Q: The target is a DUF503 domain-containing protein from Pseudomonadota: MPFSRIDNLPEGTLDADVWVAVVSLHLPEAQSLKGRRALVHPIVERAAKAGFAAADLSKGDRWQRAELAFAAVGRPGSGLKDRLSLFVDDLSRDPRLALLDVALEER

The starting binder is a nanobody: QVQLQESGGGLVQAGGSLRLSCAASGNLPLSMIPGWYRQAPGKEREFVAGIRGSSTKYADSVKGRFTISRDNAKNTVYLQMNSLKPEDTAVYYCAARDIPELRSYWGQGTQVTVSS

Where do they meet?

A: The site spans a target helix, including Lys81 to Arg93, and a strand from Ala98 to Leu104. The binder's CDR3 lies against both, CDR2 meets the helix's end, and the framework reaches the strand and target His26, Arg62 and Arg65. Numbering is sequential along each chain, without an antibody scheme. The structures are modelled, so every binding effect is a prediction rather than a measurement.

Q: Is complex formation favoured or disfavoured by the mutation R52Q?

A: Disfavoured, the predictions say. In CDR2, binder Arg52 forms a salt bridge with target Asp89, hydrogen-bonds to Ser92 and rests against Arg93 despite their like charges. The candidate has no reliable pose, perhaps because neutral glutamine cannot keep that bridge.

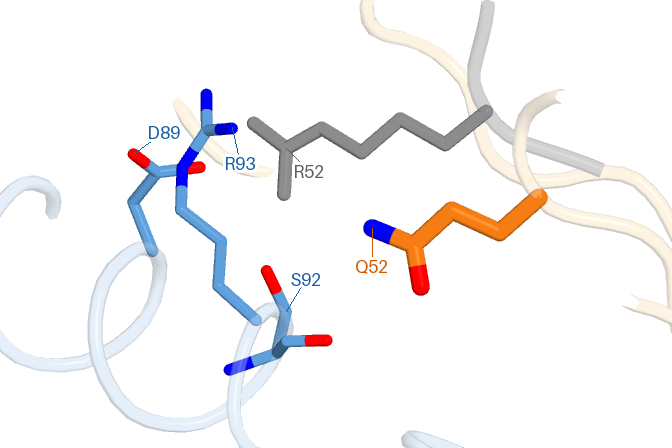
R52Q, with the old side chain gray, the new one orange, and target Asp89, Ser92 and Arg93 blue. Only one of the repeated predictions is pictured each time, with dashes for its possible hydrogen bonds; the text follows the consensus of the predictions, so the two can differ.

Q: Relative to the best design so far, would P100A raise or lower binding?

A: Lower it, by prediction. Binder Pro100, in CDR3, only grazes target Lys81 and Ser85, so contacts don't explain why alanine leaves the docking uncertain. Proline's rigidity may help shape the loop.

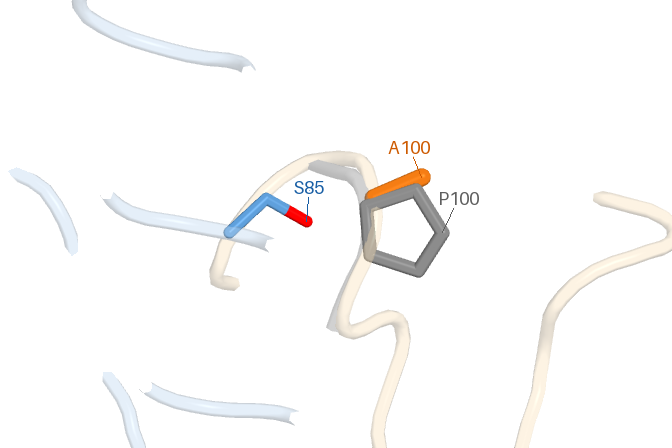
P100A beside target Ser85.

Q: With I99V, is binding increased, decreased or unchanged?

A: Predicted binding is greatly decreased. CDR3's Ile99 nestles among target Ser85, Val88, Asp89 and Leu99. Valine gives no dependable pose; one carbon smaller, it may underfill this space between helix and strand.

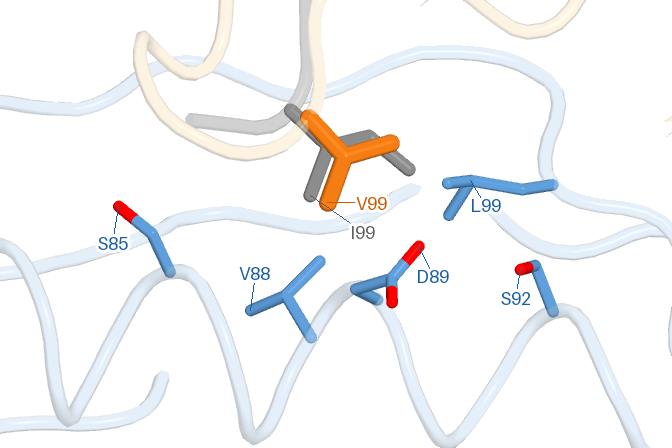
I99V among target Ser85, Val88, Asp89 and Leu99.

Q: Does the nanobody bind better with R103L?

A: No, it is predicted to bind far worse. CDR3's Arg103 merely brushes target Val102, yet the leucine candidate cannot be placed with confidence. The contacts don't account for this.

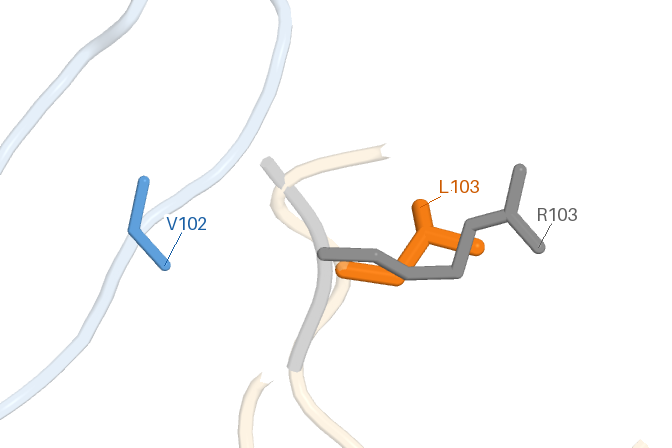
R103L laid onto the earlier design's pose, near target Val102.

Q: Does R52T leave the target bound more firmly?

A: No, much less firmly, as modelled, and with no trustworthy pose. Short, uncharged threonine probably cannot replace arginine's links to target Asp89 and Ser92.

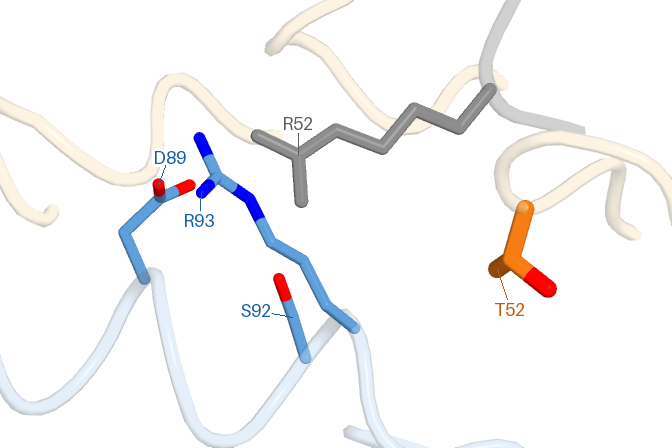
R52T facing target Asp89, Ser92 and Arg93.

Q: Does R103P favour or disfavour the complex?

A: It strongly disfavours it in the predictions, leaving the binder's placement unresolved. Arginine's faint contact with target Val102 again explains little. Proline could distort CDR3, but leucine also fares badly here, so arginine itself may support the loop.

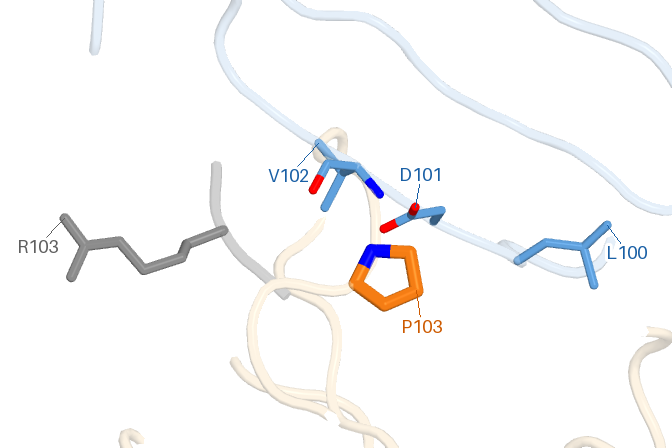
R103P overlaid on the earlier pose, with target Leu100, Asp101 and Val102.

Q: Would R52L be expected to raise or lower binding?

A: Lower it sharply, most likely. No convincing complex emerges. Leucine offers nonpolar bulk, but nothing to pair with target Asp89 or hydrogen-bond to Ser92 as arginine does.

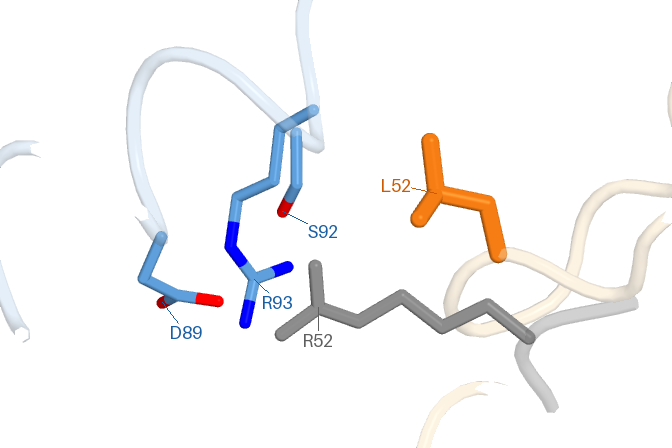
R52L overlaid on the earlier pose, with target Asp89, Ser92 and Arg93.

Q: How would you classify the effect of I99R on binding?

A: As a large predicted decrease, without a reliable pose. Isoleucine's contacts include hydrophobic target Val88 and Leu99, which probably suit a long, charged side chain poorly, even with Asp89 nearby. The starting nanobody remains the best design so far.

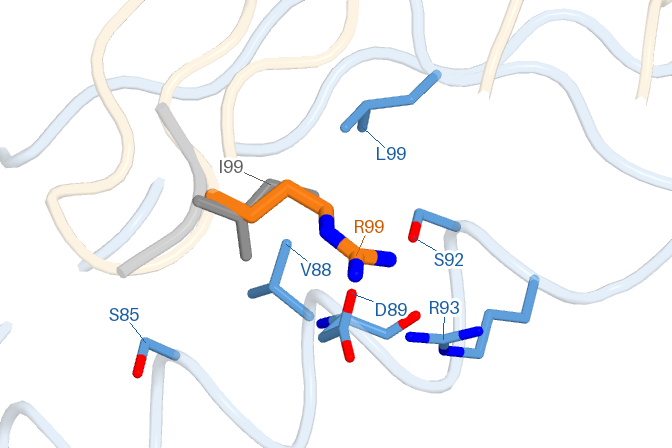
I99R overlaid on the earlier pose, among target Val88, Asp89, Arg93 and Leu99.

Q: Is binding better with L102F?

A: Yes, it is predicted to be better. CDR3's Leu102 contacts target Ala21, Leu84, Ser85, Val88, Val102 and Leu104. Phenylalanine gives up Val88 and a backbone hydrogen bond with Leu104 but adds Lys81 and Ala103, suggesting that its ring fills this largely hydrophobic pocket more fully. Elsewhere, binder Phe47 trades packing against target Leu100 for a hydrogen bond from its backbone to His26, and binder Asp60 nears the like-charged target Glu29. L102F is carried forward.

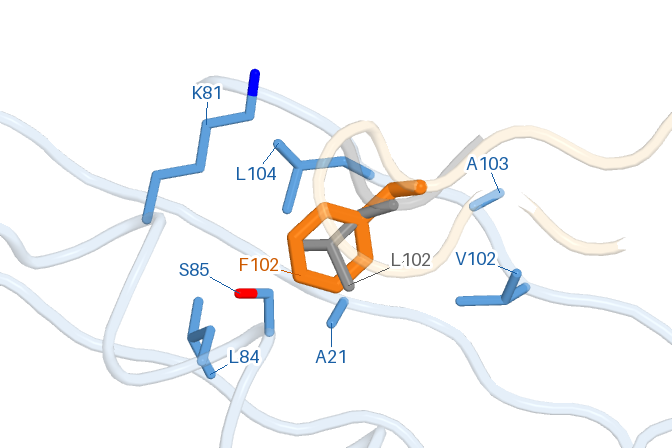
L102F among target Ala21, Lys81, Leu84, Ser85 and Leu104.

Q: Is complex formation favoured or disfavoured by adding S104T?

A: Heavily disfavoured, as computed. CDR3's Ser104 hydrogen-bonds to target Asp101 and the backbone of Val102. Threonine keeps a hydroxyl, yet the docking becomes uncertain; its extra methyl may crowd the strand.

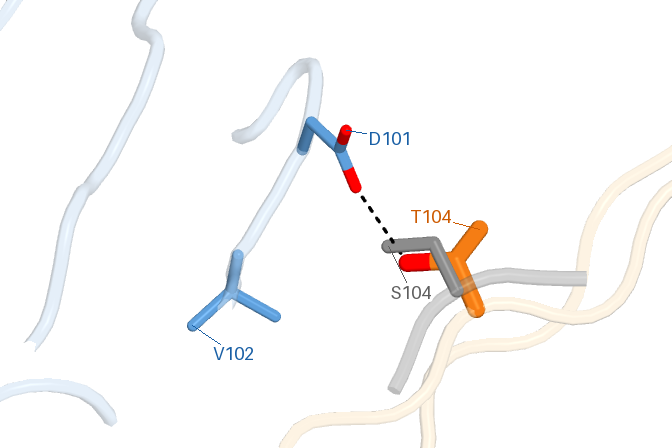
S104T beside target Asp101 and Val102.

Q: Against the best design so far, would R97L raise or lower binding?

A: It is expected to raise it. In that design, CDR3's Arg97 lies against target Leu99 and Leu100 and hydrogen-bonds to the latter's backbone. Leucine keeps only the Leu99 contact, but may suit this hydrophobic patch by sparing it a charge. Binder Asp60 also leaves target Glu29, while binder Ser104 loses its bond to target Val102. R97L is kept.

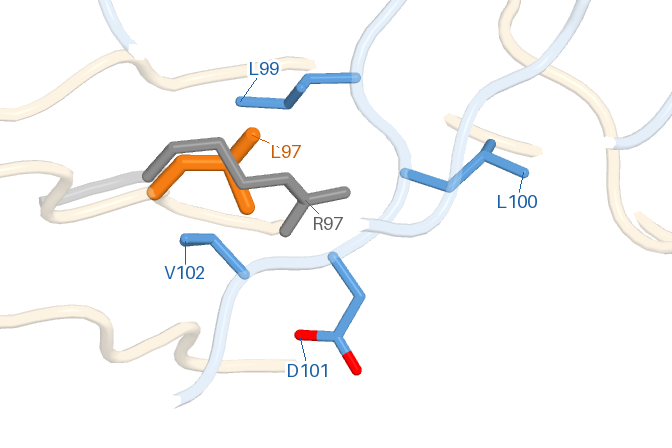
R97L against the target stretch from Leu99 to Val102.

Q: Is binding increased, decreased or unchanged by K57I?

A: Decreased, in the model. CDR2's Lys57 hydrogen-bonds to the backbone of target Ser92, Asp94 and Leu97, whereas isoleucine only leans on target Leu97. Binder Phe47 and Leu97 gain contact with target Leu100, and Phe47 loses its bond to target His26. The added packing apparently cannot repay the lost hydrogen bonds.

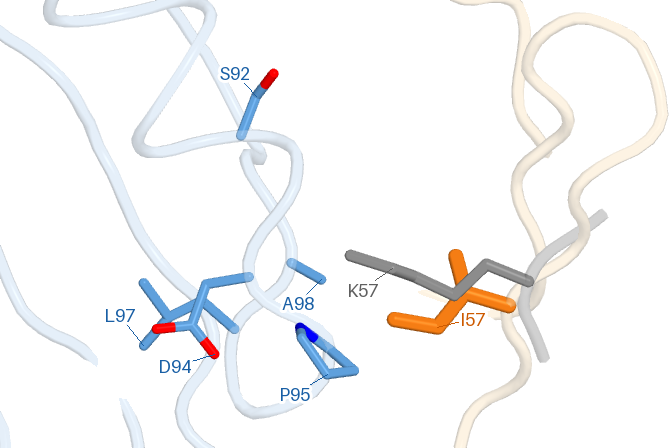
K57I near target Ser92, Asp94 and Leu97.

Q: Does the nanobody bind better with R52N?

A: No, predicted binding is worse. Asparagine just skims target Arg93, and arginine's bonds to Asp89 and Ser92 are gone. As with the other replacements here, missing reach and charge are the likely cause.

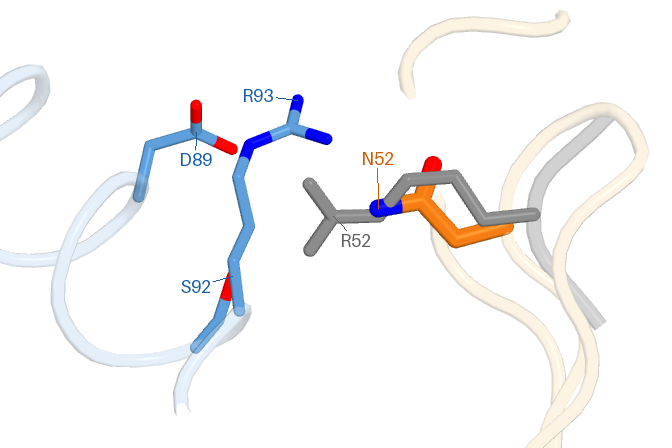
R52N opposite target Asp89, Ser92 and Arg93.

Q: Is the target held more firmly with the binder mutation L97V?

A: No, far less firmly, by prediction. Valine touches target Val102 instead of Leu99, and binder Phe47 loses its hydrogen bond to target His26. Hydrophobicity alone seems insufficient if the side chain cannot reach Leu99.

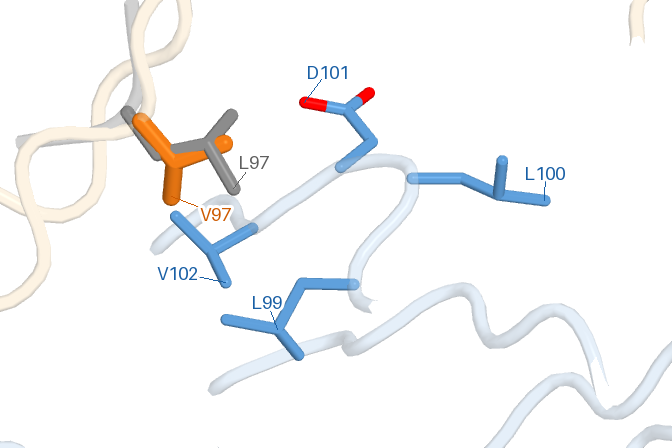
L97V with target Leu99, Leu100, Asp101 and Val102.

Q: Does I99P favour or disfavour complex formation?

A: It is computed to disfavour it greatly. Proline keeps target Val88 and Leu99 but exchanges Ser85 and Asp89 for Ser92. Binder Pro100 picks up target Ser85 and Asp89, and binder Phe102 gains Val88, but the salt bridge from binder Glu101 to target Lys81 disappears. The loop seems to settle into a poorer fit despite the new contacts.

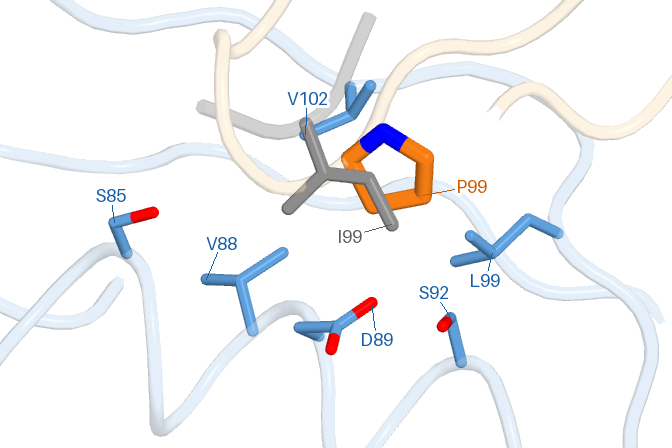
I99P among target Ser85, Val88, Asp89, Ser92 and Leu99.

Q: Would K57L raise or lower binding?

A: Lower it, the predictions suggest. Leucine finds no lasting contact with the target. Like isoleucine, it lacks the amino group that lysine offers the backbone of target Ser92, Asp94 and Leu97, which plausibly explains both results.

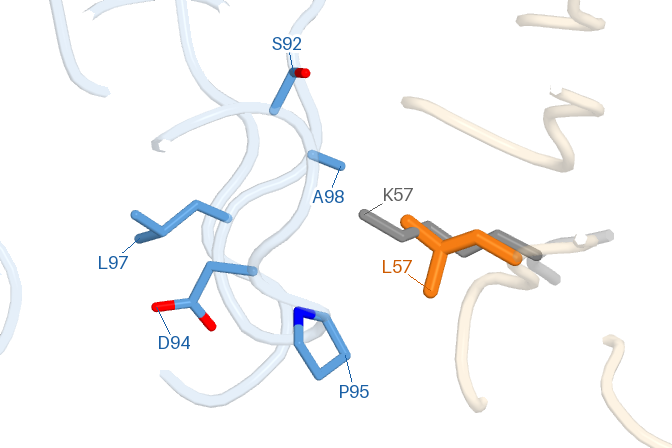
K57L beside target Ser92, Asp94 and Leu97.

Q: How would you classify the effect of the binder mutation L97F?

A: As a large increase in predicted binding. Where leucine reaches only target Leu99, phenylalanine covers Leu100 too, so its broad ring probably matches this hydrophobic surface better. Binder Tyr37 gains packing against target Leu99, as does binder Ser104 against target Asp101, though binder Asp60 again approaches target Glu29. This candidate becomes the best design so far.

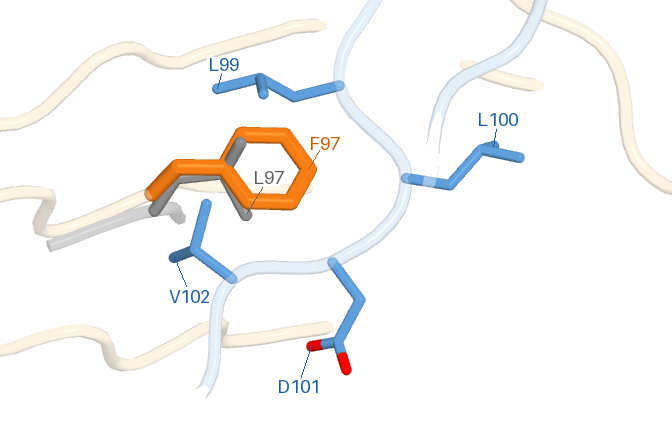
L97F against the target stretch from Leu99 to Val102.

Q: Is binding better with F102L?

A: No, worse, as modelled. Returning to leucine restores the backbone hydrogen bond with target Leu104 and contact with Val88 and Val102, but sheds Ala21, Lys81, Leu84 and Ala103. Binder Ser104 gains a backbone bond with target Val102, while binder Lys57 loses target Ser92 and binder Ile99 loses target Leu99. Filling the pocket appears to outweigh the extra backbone pairing.

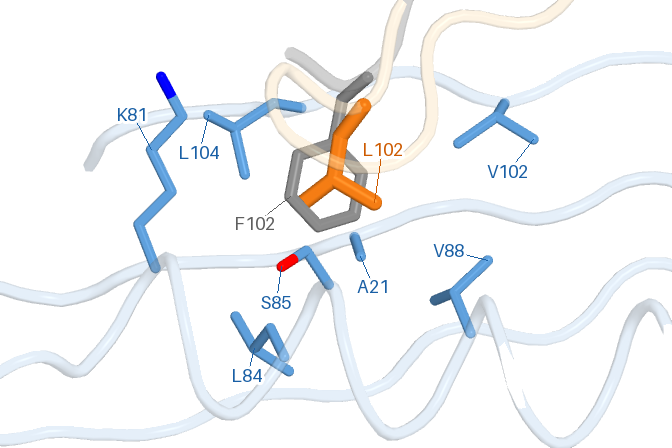
F102L among target Ala21, Lys81, Leu84, Val88 and Leu104.

Q: Does F97N leave the target bound more firmly than the best design so far does?

A: No, the predicted grip is much weaker. Asparagine still touches target Leu99 and hydrogen-bonds to its backbone, but loses Leu100. Binder Tyr37 also loses its packing against target Leu99, while binder Phe102 gains target Val102. A small polar group seems a poor substitute for the ring's coverage.

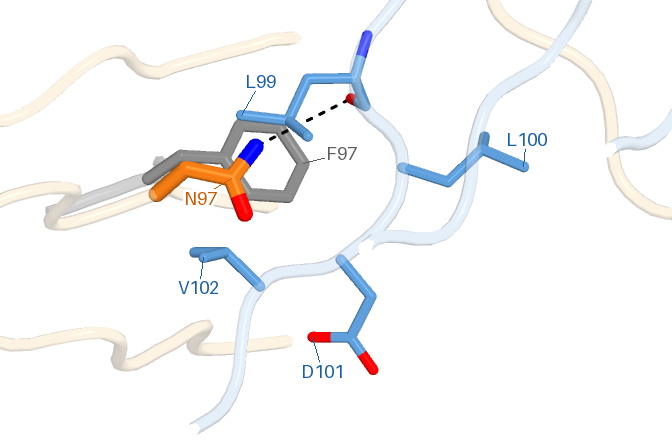
F97N beside target Leu99, Leu100, Asp101 and Val102.

Q: Which design comes out best overall?

A: The one carrying R97F+L102F, reached through L102F, R97L and L97F. It is predicted to bind far better than the start, with a confidently modelled interface.

Its sequence is: QVQLQESGGGLVQAGGSLRLSCAASGNLPLSMIPGWYRQAPGKEREFVAGIRGSSTKYADSVKGRFTISRDNAKNTVYLQMNSLKPEDTAVYYCAAFDIPEFRSYWGQGTQVTVSS

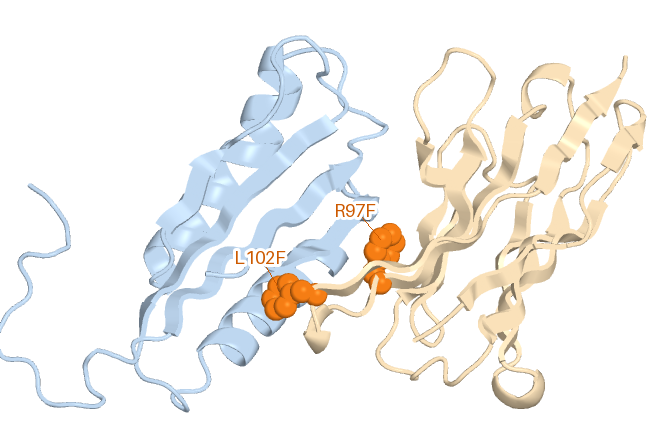
The whole final complex, with the target pale blue, the binder pale orange and the R97F+L102F side chains as orange spheres.

Q: What does this target want from a binder?

A: The predictions favour a hydrophobic CDR3 core: Phe97 across target Leu99 and Leu100, Ile99 between helix and strand, and Phe102 in the pocket lined by target Ala21, Leu84 and Leu104.

Around it, they favour well-placed polar side chains: binder Arg52 for target Asp89 and Ser92, binder Lys57 for the backbone at the helix's end, and the binder's small Ser104 for target Asp101 and Val102. Binder Tyr37, Glu44, Arg45, Phe47, Glu101 and Trp106 also make contacts, though no candidate tests them.

They weigh against neutral replacements at binder position 52, aliphatic ones at 57, small or polar residues at 97, valine, proline or arginine at 99, and threonine at 104. They also favour keeping binder Pro100 and Arg103, which seem to matter despite scarcely meeting the target.